The target is a bacterial lactoylglutathione lyase, an enzyme of the kind that helps detoxify methylglyoxal. The site is a β-strand, the loop that follows it and a neighbouring helix.

Target sequence: MSRQNDDRDFQTVAGLSHAAIRTRNIQDSILYYTDVLGLREAFRMYREDGSIGTVYLFLARGQYLELFPDGTREKNAGPDVIGVCHLCLMTKDIRRSYDAVKAAGGPLDSEIRRGNSKCWMFWTHDPDGTEIEVMEMPPESLQAQADKRLENDERQEGKTCSDP

Starting minibinder, 83 residues: SRPSARELLQMALDLKAEAGLDVPEIFIMTDHAPENIPDDSIAKVALKILKKIASRAAGNPKVSAKAQALIKATEERLEELAQ

Co-folded model of the target and the binder:
Amino acid sequence: MSRQNDDRDFQTVAGLSHAAIRTRNIQDSILYYTDVLGLREAFRMYREDGSIGTVYLFLARGQYLELFPDGTREKNAGPDVIGVCHLCLMTKDIRRSYDAVKAAGGPLDSEIRRGNSKCWMFWTHDPDGTEIEVMEMPPESLQAQADKRLENDERQEGKTCSDP
Amino acid sequence: SRPSARELLQMALDLKAEAGLDVPEIFIMTDHAPENIPDDSIAKVALKILKKIASRAAGNPKVSAKAQALIKATEERLEELAQ
């Protein structure tokens, strides 16, 4: 139990803690993520001059979306632009999420469809045009299958690597 | 006898806890060590907390009255600090 396998279980990084978005109008972005997507505000920070410095929105335990104000320049756009392409946000019920976005008057950029990874998803976007994938991950999806394999392999190898 | 900016902030936080209100946490973004944060910055944050408490305390006259009294005291402190 105290062999090098304990060190092999250490990951230099573990999980996604937050993604950060620079916004053109932070109030519009807060309203979108809270009122259309249903996120709850966790905390915010004000600059010394009383303006908003950042806002953290709760996604899940240990996972947040961070919003920065005062964006004035847009990134280059296009399907071949290098960099972060979209945010994918998880839901447990894709139909309920789709209907909730519609009822809130949020944009719906696609119908619900099955992706190549065997997840259910639809597209929306935030006020600055950030592409948002809303995704349900059923057990047969490639991600859910990978979760099972990777979590089980780690657990089983930890138990079998006890050589002095 | 008048509360400092830091005392007003603590009174705001105590009122939030006493009221059991679900008010998002508010902090100051600063390069200063906590003891060196300017008093006017602290008072501005206290005021934002108190105004959120007041808006959430509709229907609770005791909490609302406390929040309004602290808002007044905090605004007076900010006027003093601006001179």
């Amino acid at each position: 139990m105290s062999r090098q396998n304990d060190d092999r279980d250490f990951q230099t990084v573990a999980g996604l803690s937050h993604a950060a978005i620079r916004t053109r109008n932070i109030q519009d972005s807060i309203l979108y993520y809270t009122d259309v997507l249903g996120l709850r505000e966790a905390f915010r920070m004000y600059r010394e001059d009383g303006s908003i410095g950042t806002v953290y929105l709760f996604l899940a335990r240990g996972q947040y979306l961070e919003l920065f104000p005062d964006g004035t320049r847009e990134k280059n756009a296009g399907p071949d632009v290098i960099g972060v392409c979209h945010l994918c946000l998880m839901t447990k019920d894709i139909r309920r999420s789709y209907d909730a976005v519609k009822a809130a008057g949020g944009p719906l950029d696609s119908e619900i469809r099955r992706g190549n990874s065997k997840c259910w998803m639809f597209w929306t976007h935030d006020p600055d045009g950030t592409e948002i994938e809303v995704m349900e991950m059923p057990p047969e999806s490639l991600q859910a299958q990978a979760d099972k394999r990777l979590e089980n392999d780690e657990r089983q190898e930890g138990k079998t690597c006890s050589d002095p | 006898s008048r509360p400092s900016a830091r005392e007003l902030l603590q009174m705001a936080l105590d009122l939030k806890a006493e009221a059991g209100l679900d008010v998002p946490e508010i902090f100051i973004m600063t390069d200063h060590a906590p003891e060196n944060i300017p008093d006017d910055s602290i008072a501005k944050v206290a005021l934002k907390i108190l105004k959120k408490i007041a808006s959430r305390a509709a229907g609770n006259p005791k909490v609302s009255a406390k929040a309004q009294a602290l808002i007044k005291a905090t605004e007076e402190r900010l006027e003093e600090l601006a001179q």

All structures and binding outcomes here come from a prediction model, and none has been measured.

The binder starts with its short strand, around F27, paired backbone to backbone with target R44 and Y46, while its second helix reaches the target loop at E48 and G50. Each variant is made from the current lead, initially this design, and compared with it.

## E25I/I28V

Binder E25, just before the strand, makes backbone hydrogen bonds with target A42 and R44 and rests against F43. Binder I28, in the strand, grazes target Y46 and E48. The variant underperforms in silico and is dropped. It cannot be placed reliably on the target, and neither replacement can be singled out.

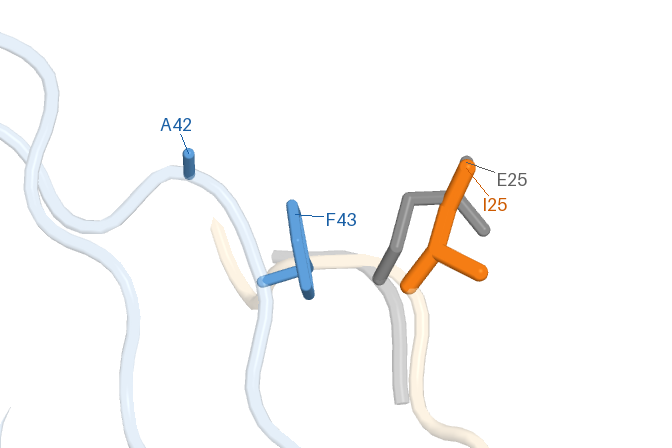
E25I near target A42 and F43, with the old side chain gray, the new one orange and target residues blue. The close-ups each come from a single predicted structure, whose polar contacts are dashed; the text counts only contacts that most of the models share.

## I49E

Binder I49, on the second helix, has no consistent contact with the target. Glutamate brings a predicted gain, and this becomes the current lead. E49 lies against target Y46 and hydrogen-bonds to it, probably helping because a carboxylate can accept a bond from the tyrosine hydroxyl, as isoleucine cannot.

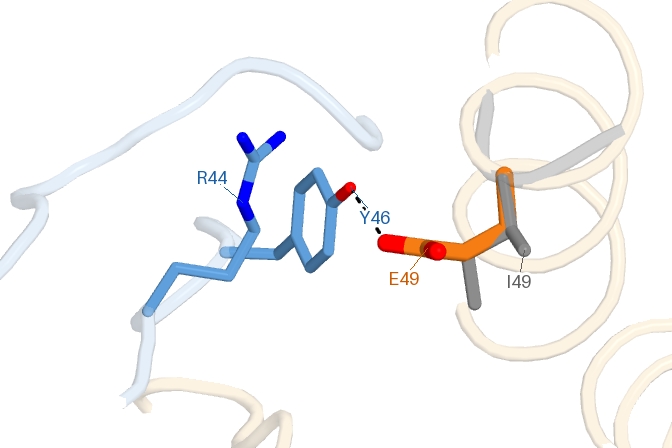
I49E with target R44 and Y46, the old binder overlaid on the new pose.

## K44I

Binder K44, also on the second helix, leans on target D49. The predicted effect is negative, so lysine stays. Isoleucine still touches D49, but a salt bridge from binder R56 to target D35 is lost. A positive side chain may simply suit this acidic loop better.

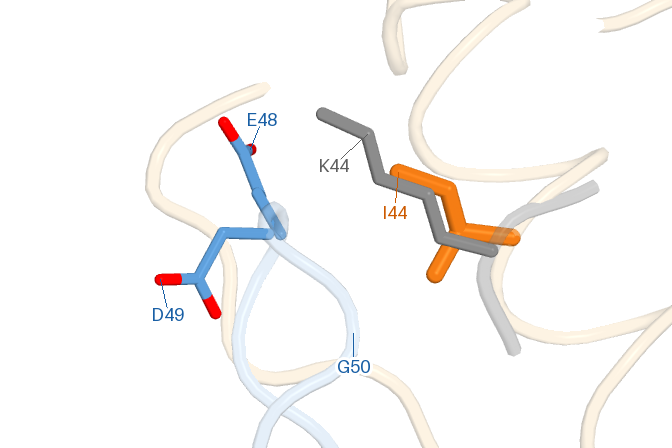
K44I beside target E48, D49 and G50.

## D22W/V45D

Binder D22, in the loop before the strand, forms a salt bridge with target R40, and V45, on the second helix, touches target Y46. The result is a large predicted loss, and the pair is discarded. No dependable binding mode emerges. Either a bulky ring replacing the salt bridge or a charge pressed against tyrosine could be responsible.

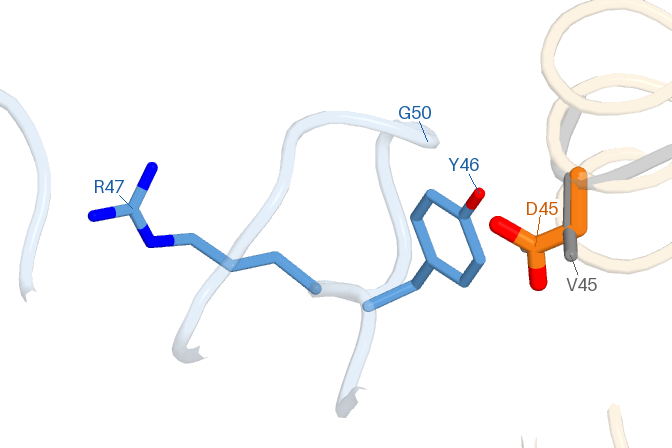
V45D overlaid on the earlier pose, with target Y46, R47 and G50.

## D22Q/K48S

Binder D22, the partner of target R40, now changes alongside K48, a second-helix residue resting on target Y46. This variant outperforms the current lead in silico by a wide margin and replaces it.

Q22 gives up the salt bridge but touches target T34 and hydrogen-bonds to the backbone of L39 and E41. S48 keeps the contact with target Y46 and bonds to the G50 backbone, while binder E25 regains a backbone bond to target A42 that had lapsed with I49E. Neutral polar groups seem to suit the exposed backbone at either end of the site, though their contributions cannot be separated.

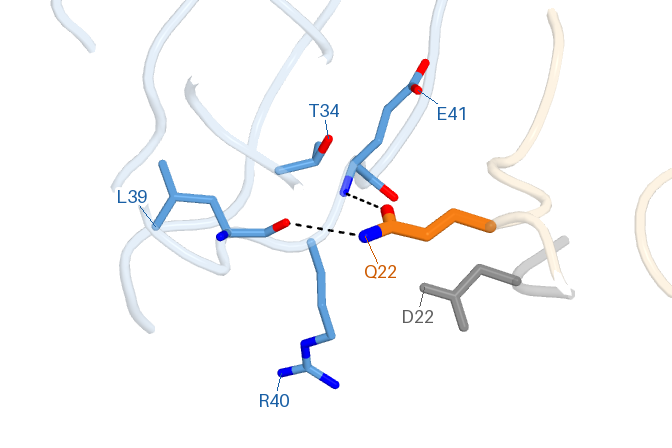
D22Q among target T34, L39, R40 and E41.

## K16I/H32F

Binder K16, on the first helix, sits near the like charge of target R44, and H32, in the loop after the strand, brushes target E48. Predicted binding is essentially unchanged, so neither replacement is kept. I16 makes no lasting contact and F32 remains peripheral. Any relief of repulsion may be offset by losses elsewhere, including the bond from binder Q22 to target L39.

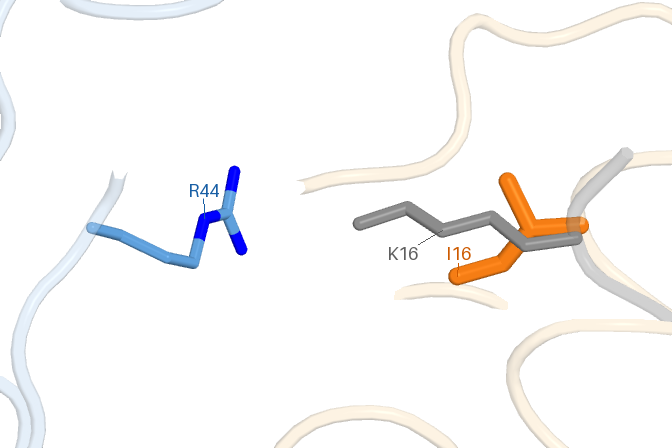
K16I and target R44.

## I26S/I28K

Both positions lie in the binder strand, I26 against target R44 and Y46, and I28 against target E48. The pair is predicted to destabilize the complex severely and is set aside. The binder has no well-defined placement. Isoleucine favors strand geometry and supplies nonpolar surface, so both properties may suffer.

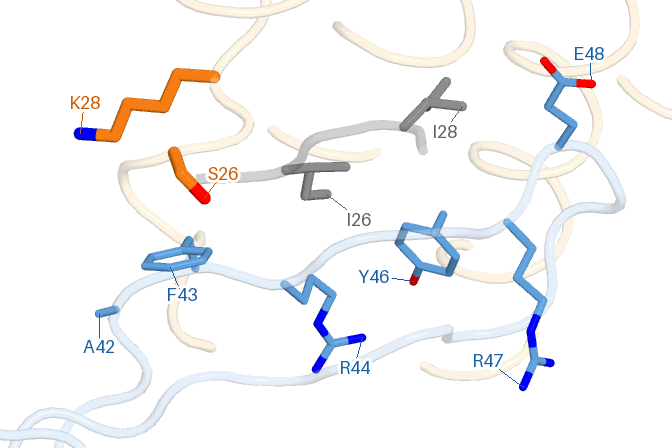
I26S/I28K overlaid on the earlier pose, with target A42, F43, R44, Y46, R47 and E48.

## F27D/V45S

Binder F27 meets target F43 while its backbone pairs with R44 and Y46, and binder V45 contacts that same tyrosine from the helix. In silico the variant underperforms badly, and the current lead stands. No reliable complex is modelled, plausibly because small polar groups cannot replace the hydrophobic cover on the target's aromatic rings.

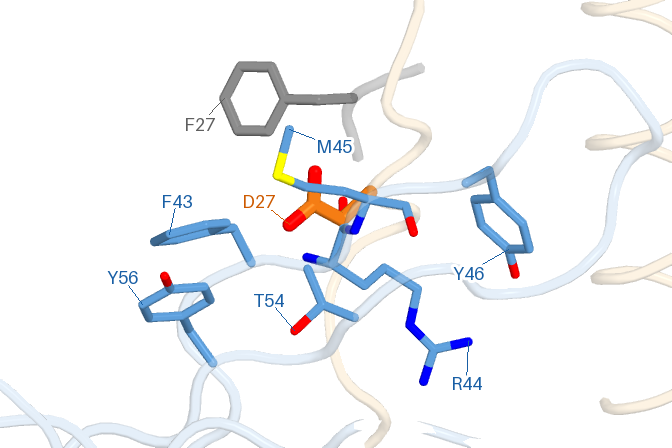
F27D overlaid on the earlier pose, with target F43, R44, M45, Y46, T54 and Y56.

## F27Y/H32Y

Tyrosine replaces both binder F27, on target F43, and binder H32, at the fringe of target E48. The predicted effect is neutral, and neither is carried forward. Y27 preserves the backbone pairing and F43 contact and also reaches target M45, while Y32 stays marginal. An aromatic ring at 27 appears sufficient, with or without the hydroxyl.

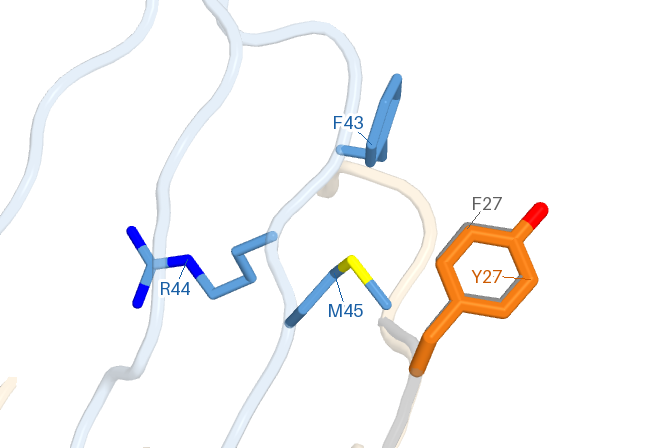
F27Y against target F43, R44 and M45.

## Q22Y/K44R

Binder Q22 touches target T34 and bonds to the L39 and E41 backbone, while binder K44 lies on target D49. A large predicted loss rules this variant out. Y22 merely rests against target E41, and the backbone bond from binder E25 to target A42 disappears. The new arginine keeps the target D49 contact and adds a bond to the E48 backbone, so losing the glutamine amide is the likelier cause, though it is not isolated.

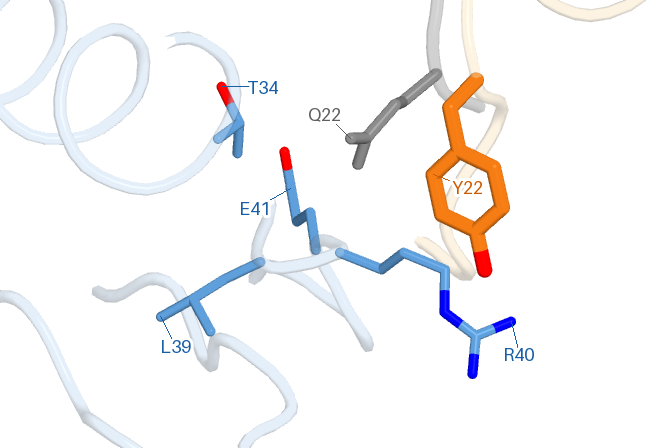
Q22Y among target T34, L39, R40 and E41.

## E49D/R56K

In the current lead, binder E49 engages target Y46 and also forms a salt bridge with R44. Farther along the helix, binder R56 touches target L31 and pairs with D35. These conservative replacements are predicted to destabilize the complex and are not kept. K56 retains the arginine's contacts, but the aspartate holds only the hydrogen bond to target Y46, suggesting it is too short to reach R44 as well.

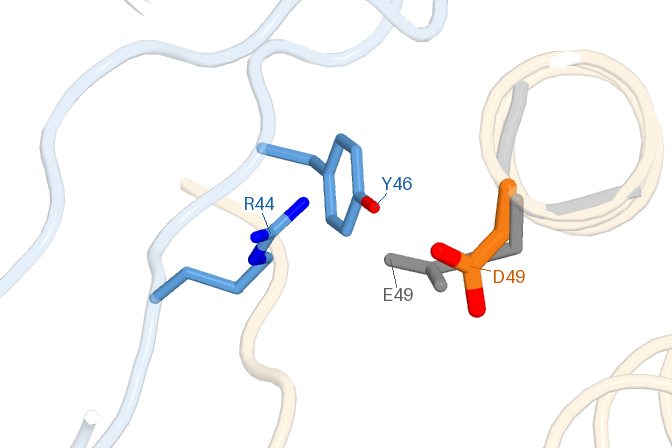
E49D facing target R44 and Y46.

## T30K/E49W

Binder T30, in the loop after the strand, hydrogen-bonds to target E48, and binder E49 spans target R44 and Y46. The predicted effect is strongly negative, leaving the current lead in place. With no trustworthy pose, the reason is a guess: tryptophan cannot supply the salt bridge, and lysine may fit poorly where the compact threonine sat.

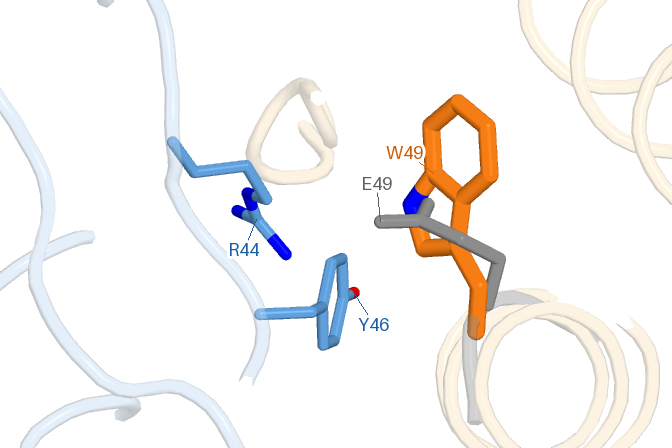
E49W overlaid on the earlier pose, with target R44 and Y46.

## I28M

Binder I28, the strand residue against target E48, changes alone. Methionine underperforms in silico and is dropped. It still touches E48, and its neighbours gain contacts, but binder S48 loses its bond to target G50. These mixed changes do not clearly explain the result.

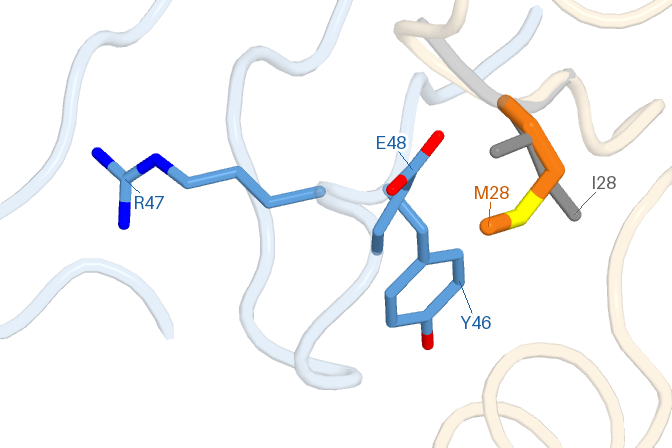
I28M beside target Y46, R47 and E48.

## E25P/K52E

Binder E25 pairs through its backbone with target A42 and R44. Binder K52, on the second helix, touches target Q27 and sits near the positive R44. The variant yields a predicted gain and becomes the current lead.

E52 forms a salt bridge with target R44 and hydrogen-bonds to Q27. P25, lacking an amide hydrogen, loses the bond to target A42 but keeps that to R44, and binder R56 loses its salt bridge to target D35. Turning repulsion into attraction is a plausible reason for the gain, although proline may also help by stiffening the loop.

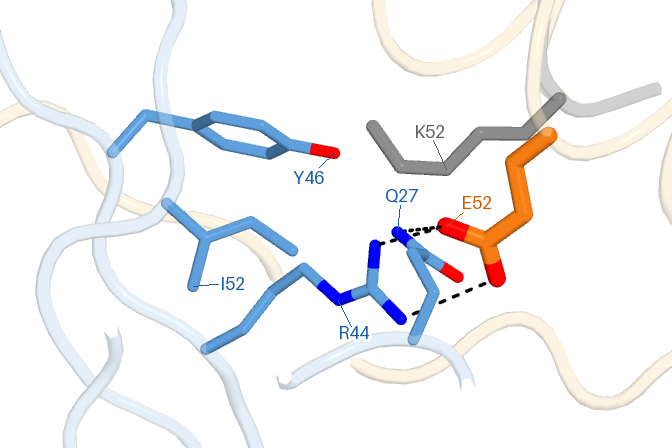
K52E with target Q27, R44, Y46 and I52.

## M29S/S41R

Binder M29, just past the strand, lies on target M45 and Y46 and pairs with the Y46 backbone. Binder S41, on the second helix, bonds to the backbone of target E48. There is no appreciable predicted change, and the current lead is retained. S29 keeps only the backbone pairing, while R41 forms a salt bridge with target E48. The effects may cancel, or both may be small.

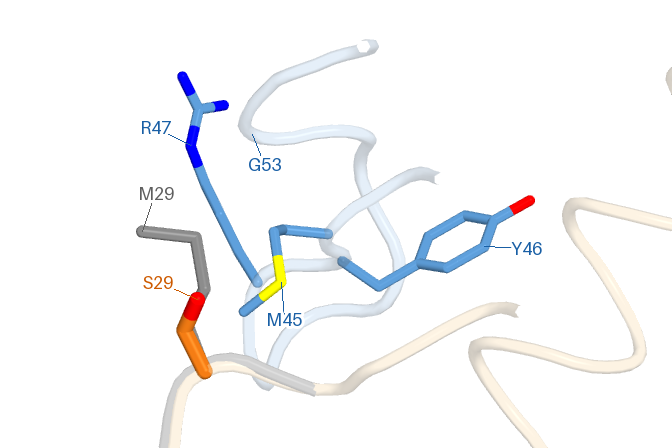
M29S near target M45, Y46, R47 and G53.

## A58K

Binder A58 lies in the loop after the second helix, without a regular partner on the target. The variant performs about equally in silico and is not adopted. Lysine finds no partner either, which probably explains the indifference.

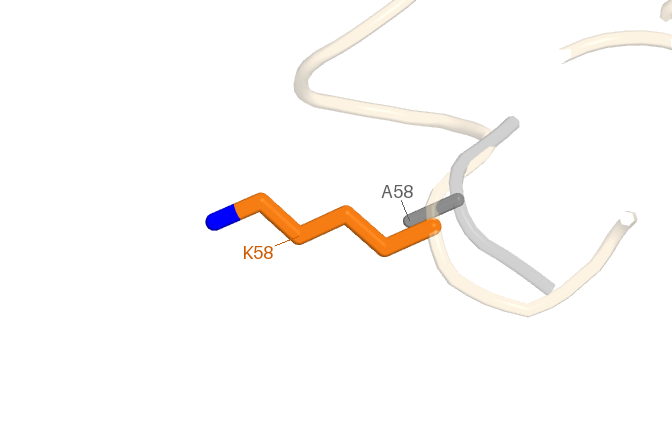
A58K, with no target residue close enough to draw.

## I28F

Binder I28, still against target E48, becomes aromatic. The predicted effect is negligible, so isoleucine stays. F28 only skims target M45 and Y46, while binder F27 gains contact with target M45, and binder M29 with target R47 and G53. These may compensate, but similar gains accompanied I28M, so the contacts leave the difference unexplained.

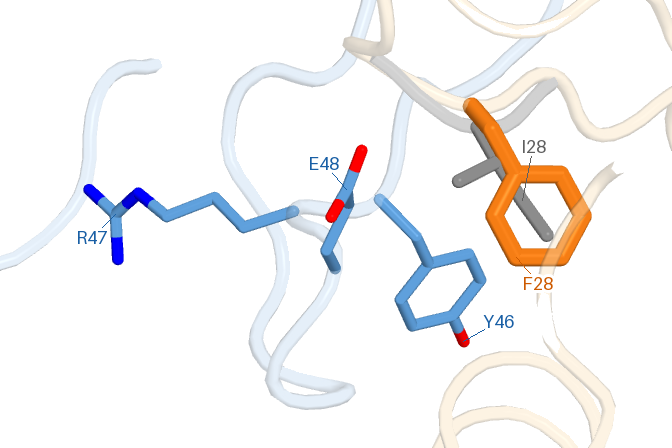
I28F beside target Y46, R47 and E48.

## The final design

The best design carries D22Q/E25P/K48S/I49E/K52E. It far outperforms the start in silico, and its interface is modelled with confidence.

Final sequence: SRPSARELLQMALDLKAEAGLQVPPIFIMTDHAPENIPDDSIAKVALSELKEIASRAAGNPKVSAKAQALIKATEERLEELAQ

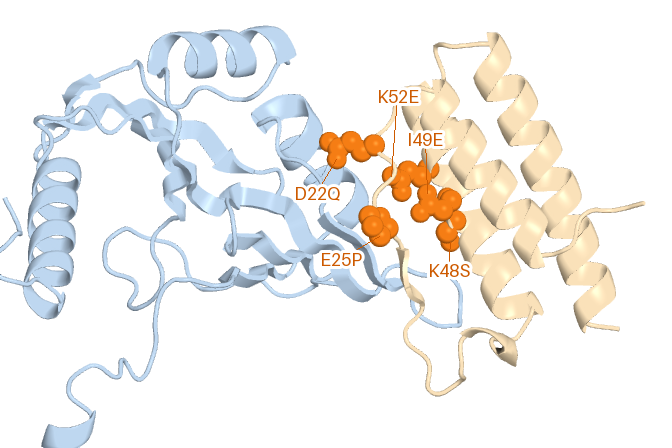
The final complex, with the target pale blue, the binder pale orange and side chains that differ from the start as orange spheres.

## What the predictions favor

The predictions favor a binder whose backbone at positions 25 to 29 pairs with target R44 and Y46. Nonpolar side chains surround that pairing: phenylalanine or tyrosine at binder 27 against target F43, and binder I26 and V45 against target Y46.

On the second helix, they favor glutamates at 49 and 52, both reaching target R44 while bonding to Y46 and Q27 respectively. Binder Q22 and S48 suit the target's exposed backbone, and binder T30 and K44 suit the acidic loop at target E48 and D49. Binder positions 16, 29, 32, 41 and 58 tolerate the replacements tried.

The predictions argue against isoleucine at binder 44 and methionine at 28. On the less direct evidence of paired replacements, they also disfavor bulky aromatics at 22, a shorter or much larger side chain at 49, and polar or charged residues in place of the hydrophobic ones at 26 to 28 and 45.